The target was the J domain of the DnaJ protein ERDJ2B from Arabidopsis thaliana. Its binding site comprised a loop and the helices on either side, and the binder was an antibody Fv.

Target sequence: EPFGILGLEPGASDSEIKKAYRRLSIQYHPDKNPDPEANKYFVESIAKAYQALTDPLSRENFEKYG

Starting design: VH: EVQLQQSGAELVKPGASVKLSCTASGFNISSAAIHWVKQRPEKGLEWIGRINAKGGYTKYDPKFQDKATITADTSSNTAYLQLSSLTSEDTAVYYCAGRYKTMYLYWGQGTTLTVSS VL: DIQMTQSPASLSASVGETVTITCRASGNIFALLAWYQQKQGKSPQLLVYNADDLKDGVPSRFSGSGSGTQYSLKINSLQPEDFGSYYCQHSFVLPWTFGGGTKLEIK

Numbering runs sequentially along each chain. Binder residues are marked VH or VL, and unmarked residues belong to the target. At the start, VH mainly faced the loop from H29 to P34, while VL reached both that loop and the helices. All structures and binding effects were predicted, not measured, and could be mistaken.

The first step combined VH S31I and VH R50K. The serine had made a backbone hydrogen bond with K32, while the arginine had lain against D31 and hydrogen-bonded to the backbone of P30 and D31. Built from the starting design, the variant was the weaker predicted binder. It had no reliable pose, though lysine may have been unable to reproduce arginine's spread of hydrogen bonds.

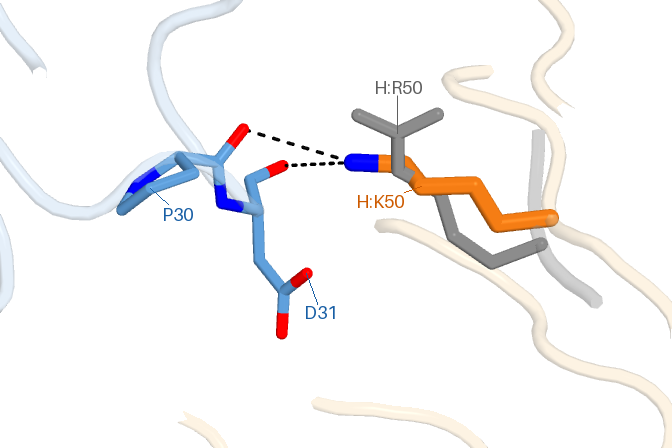
VH R50K is shown near P30 and D31, with the old side chain gray, the new one orange and target residues blue. The close-ups each come from a single predicted structure, whose polar contacts are dashed; the description keeps to bonds found in a majority of the models.

Step 2 made the swaps VH N52L, VH R99T and VL W96Y. The asparagine had touched K32 and bonded to its backbone. The arginine had formed a salt bridge with D31 but sat near the like-charged K32, and the tryptophan had rested on H29 and D31. Under these swaps the modelled interface became stronger, and the variant became the current lead.

VH L52 now packed against D31 and P34, VH T99 hydrogen-bonded to D31, and VL Y96 added a hydrogen bond to H29 while retaining the ring contacts. VH R50 gave up some contacts with D31 but took over the salt bridge, and VH S31 lost its bond to K32. Relieving repulsion while keeping D31 paired may have helped, although no swap was tested alone.

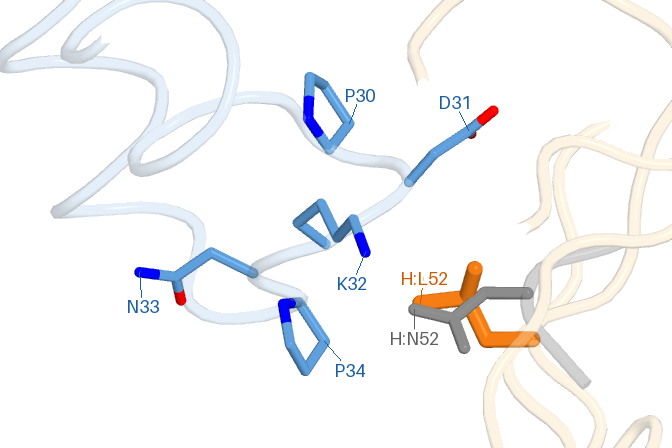
VH N52L is shown beside the target loop from P30 to P34.

Step 3 paired VH Y57F with VL F30R. The tyrosine had covered P34, and the phenylalanine had lain on A47 and Q51, with a backbone hydrogen bond to Y21. For predicted binding, the pair was highly detrimental. No dependable pose emerged, but arginine plausibly fitted poorly on a helix face that offered a small alanine beside the positive K48.

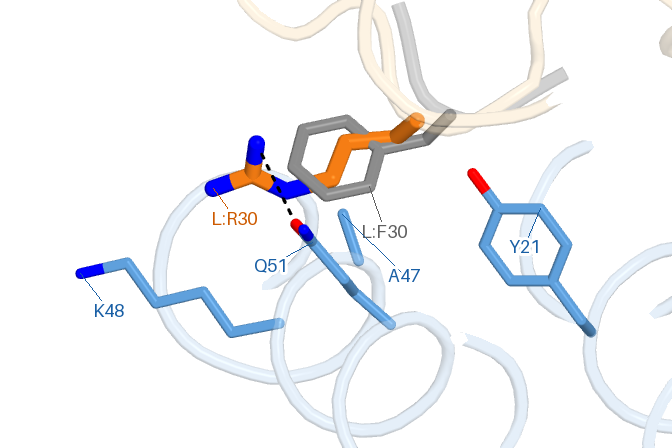
VL F30R is shown with Y21, A47, K48 and Q51.

Step 4 introduced VH H35R, VH R50N and VH Y57G. The original residues had supplied, respectively, a hydrogen bond to D31, bonds to P30 and D31, and packing on P34. When the binder carried these swaps, its expected affinity fell. Its placement was uncertain, but disturbing two partners of D31 while stripping the ring from P34 probably weakened its hold on the loop.

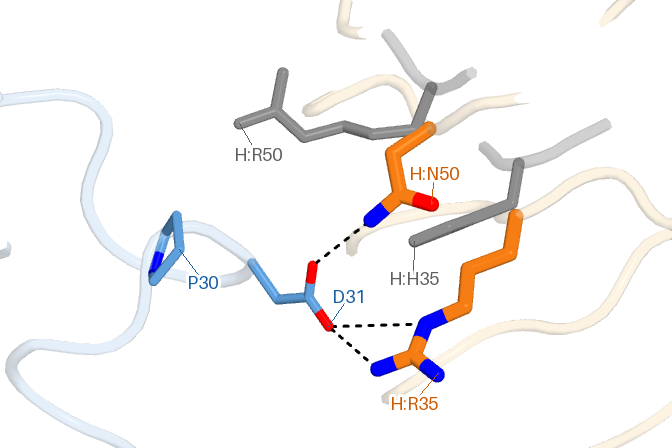
VH R50N and VH H35R are shown near P30 and D31.

Step 5 tried VL F92W and VL Y96F. The phenylalanine had nestled against F42 and V43, and the tyrosine had contacted H29 and D31. Compared with the current lead, this was a far weaker binder in the prediction, with no trustworthy pose. Either the larger ring or the loss of the hydroxyl, a likely partner for H29, could have been responsible.

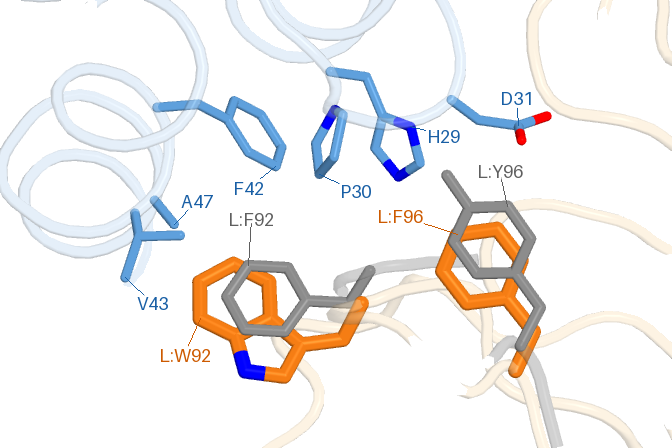
VL F92W and VL Y96F are shown with H29, D31, F42 and V43.

Step 6 brought together VH L52D, VL N50I and VL S91T. The leucine had packed on D31 and P34, the asparagine had met R22 through packing and a backbone hydrogen bond, and the serine had made a backbone hydrogen bond with H29. The computed interface became much weaker. The pose was unresolved, though placing an aspartate beside D31 may have caused repulsion.

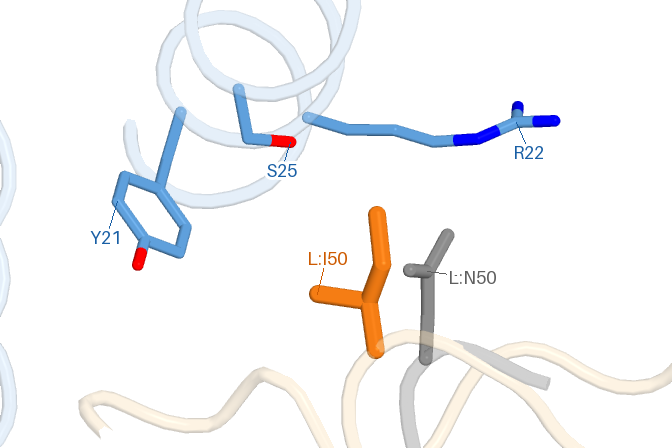
VL N50I is shown with Y21, R22 and S25.

In step 7 the swaps were VH T99D and VL N28H. The threonine had hydrogen-bonded to D31, whereas the asparagine had only grazed Q51. Their effect on predicted binding was detrimental.

VH D99 gained a salt bridge and a backbone hydrogen bond with K32, VL H28 bonded to Q51, and VL D53 reached K18. However, the new aspartate also lay close to D31, and that repulsion may have outweighed the gains. Between neighboring target residues of opposite charge, either charge on the binder risked repelling one of them.

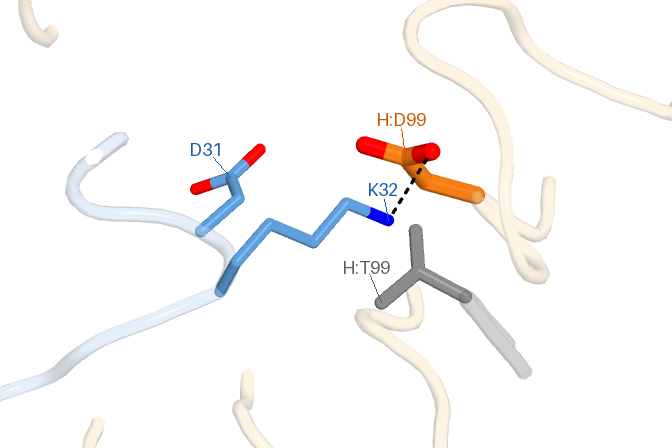
VH T99D is shown beside D31 and K32.

Step 8 joined VH M103V and VL L32T with VL N28H. The methionine had lain against I26 and H29, the leucine against S25 and F42, and the asparagine at the edge of Q51. With these swaps, modelled affinity dropped.

VH V103 kept H29 but lost I26, and VL T32 merely brushed Y21 and F42. The bonds from VL H28 to Q51 and VL D53 to K18 reappeared, but apparently could not repay the lost packing. Because VL N28H was shared with step 7, it might also have contributed to both declines.

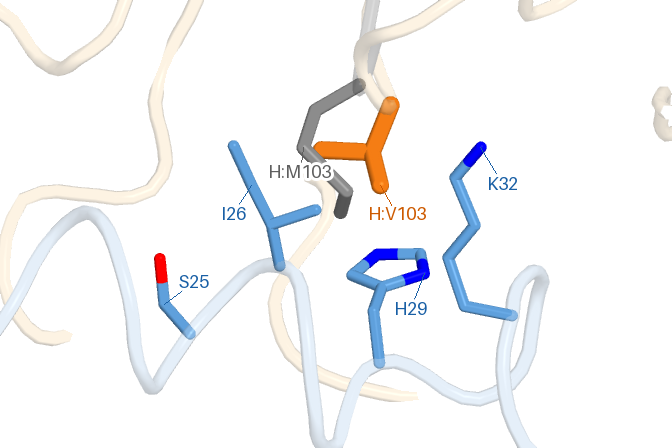
VH M103V is shown with S25, I26, H29 and K32.

Step 9 combined VH L52W, VH Y57M and VL F92Y. The VH residues had both touched P34, the leucine also meeting D31, while the phenylalanine had covered F42 and V43. The resulting variant was predicted to bind far more weakly than the current lead. Without a credible pose, crowding at the loop and a hydroxyl on a nonpolar patch were only possible explanations.

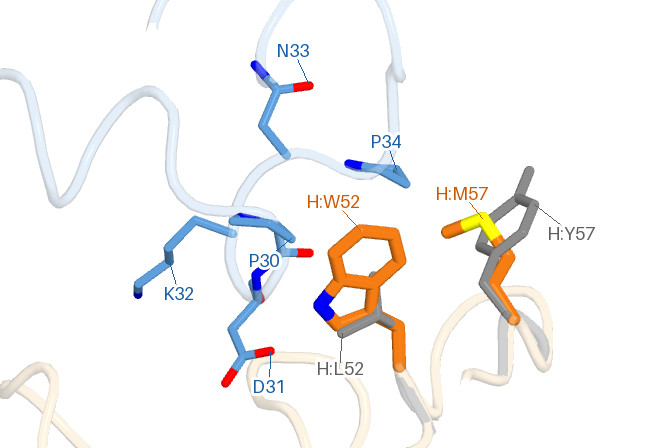
VH L52W and VH Y57M are shown near P30 to P34, with the variant laid onto the earlier design's pose.

Step 10 used VH L52I, VL D52N and VL F92Y. The leucine had contacted D31 and P34, the aspartate had formed salt bridges with K18 and R22, and the phenylalanine had contacted F42 and V43. Under this combination the predicted interface weakened sharply and could not be placed reliably. Neutralizing the partner of two basic residues was one likely cost.

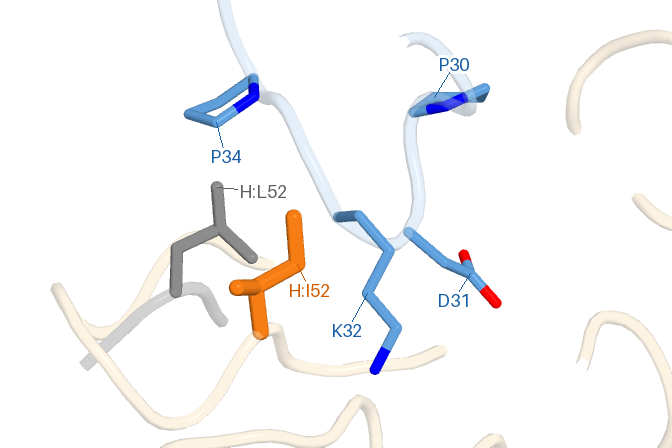
VH L52I is shown with P30, D31, K32 and P34.

Step 11 made the swaps VL N28I, VL F92M and VL L94I. The phenylalanine had packed on F42 and V43, while the asparagine and leucine had only skimmed Q51 and P30, respectively. As far as computed binding went, the set was severely detrimental. No firm pose was available to explain the loss.

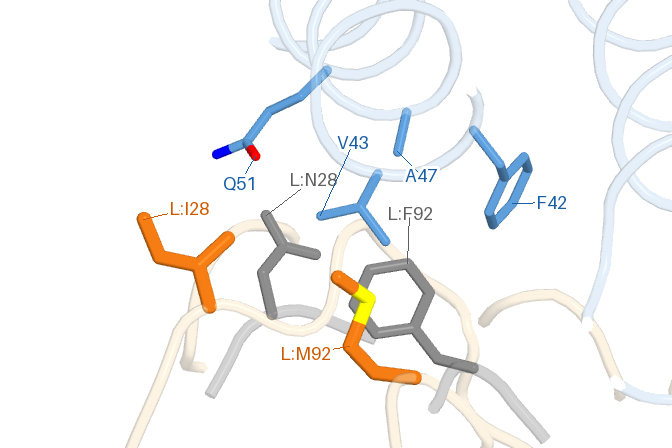
VL F92M and VL N28I are shown with F42, V43, A47 and Q51.

Step 12 introduced VL L32G, VL D52G and VL S91A. The old residues had provided packing on S25 and F42, salt bridges to K18 and R22, and a backbone hydrogen bond with H29. Expected affinity fell steeply. The pose was again uncertain, but the glycines removed both nonpolar bulk and a complementary charge, which probably mattered.

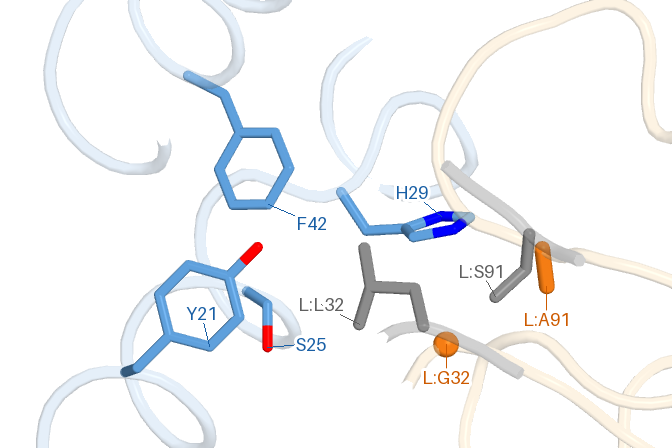
VL L32G and VL S91A are shown with Y21, S25, H29 and F42.

Step 13 tried VH S30T, VL F92L and VL V93I. The serine had made no lasting contact, the phenylalanine had sat on F42 and V43, and the valine had grazed V43. This variant was the stronger predicted binder and became the current lead.

VL L92 kept the packing and added a backbone hydrogen bond with N39. VL I93 lightly touched N39 and V43, while VH T30 still had no steady contact. Elsewhere, VL N28 bonded to Q51, VL F30 reached K48, and VL D53 paired with K18. Leucine's compact, branched shape may have seated VL better than tryptophan, tyrosine or methionine, but each had been tried alongside other swaps.

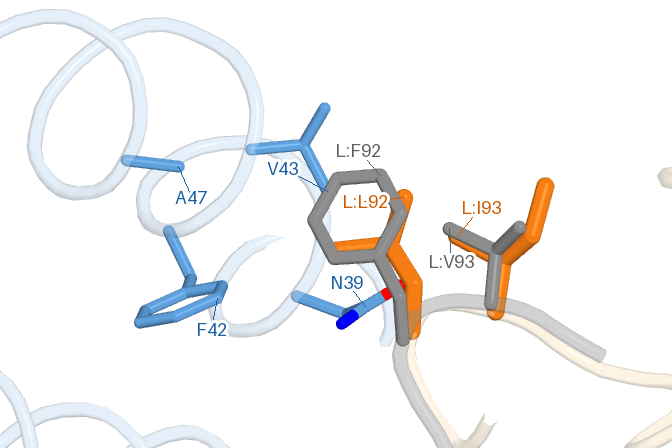
VL F92L and VL V93I are shown with N39, F42, V43 and A47.

Step 14 combined VL F30Y, VL D53Y and VL S91L. The phenylalanine had contacted Y21, A47, K48 and Q51, the aspartate had paired with K18 and R22, and the serine had made its backbone bond with H29. The modelled interface became far weaker.

VL Y30 and VL L91 retained their predecessors' contacts, whereas VL Y53 only leaned against K18 and R22. The lost salt bridges were therefore the most evident suspect.

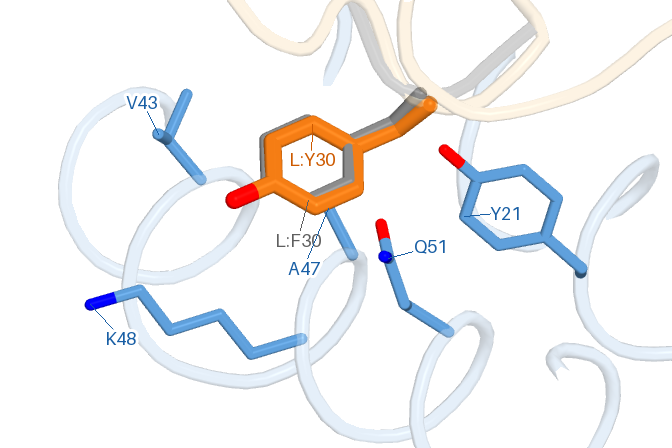
VL F30Y is shown with Y21, A47, K48 and Q51.

Step 15 paired VH K101E with VL S91D. The lysine had lacked a steady contact, and the serine had met H29 through a backbone hydrogen bond. For predicted binding the pair was beneficial, and it was carried forward.

VL D91 kept that bond, added another to H29 and packed against it. Aspartate can accept a hydrogen bond from histidine, which may have suited this position better than the threonine, alanine or leucine tried earlier. VH E101 only brushed I26 and K32, but its reversed charge could also have helped near the lysine.

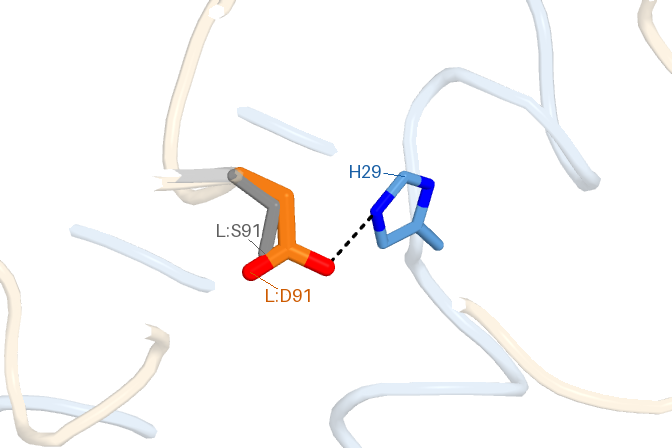
VL S91D is shown beside H29.

This variant was the best overall, with a confidently modelled interface and far better predicted binding than the start. It carried VH S30T, N52L, R99T and K101E, together with VL S91D, F92L, V93I and W96Y.

Final design: VH: EVQLQQSGAELVKPGASVKLSCTASGFNITSAAIHWVKQRPEKGLEWIGRILAKGGYTKYDPKFQDKATITADTSSNTAYLQLSSLTSEDTAVYYCAGTYETMYLYWGQGTTLTVSS VL: DIQMTQSPASLSASVGETVTITCRASGNIFALLAWYQQKQGKSPQLLVYNADDLKDGVPSRFSGSGSGTQYSLKINSLQPEDFGSYYCQHDLILPYTFGGGTKLEIK

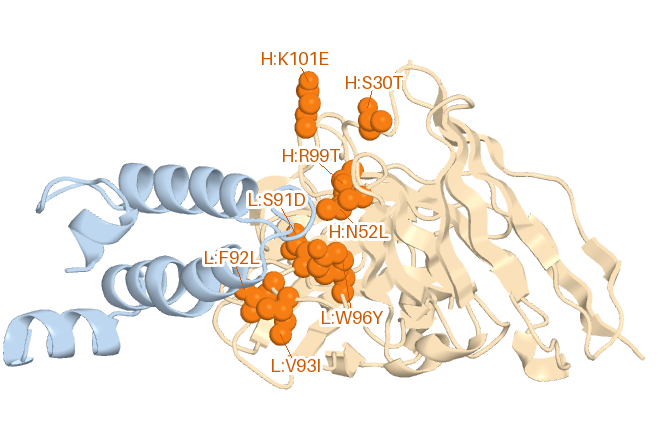
The final complex is shown with the target pale blue, the binder pale orange and the side chains that differ from the start as orange spheres.

The predictions favored polar partners for the target loop, supported by nonpolar packing. VH H35, VH R50 and VL Y96 all bonded to D31 in the final model, VL D91 engaged H29, and VH L52 and Y57 covered P34. On the helices, the favored arrangement placed leucines at VL 32 and 92 against F42, phenylalanine at VL 30 over A47, and aspartates at VL 52 and 53 facing the basic K18 and R22 patch.

Although no swap was isolated, the predictions argued against neutralizing those aspartates, putting negative charge next to D31, shortening the packing side chains at VL 32 and VH 103, or enlarging the ring at VL 92. A neutral polar residue appeared to suit VH 99, between the opposite charges of D31 and K32.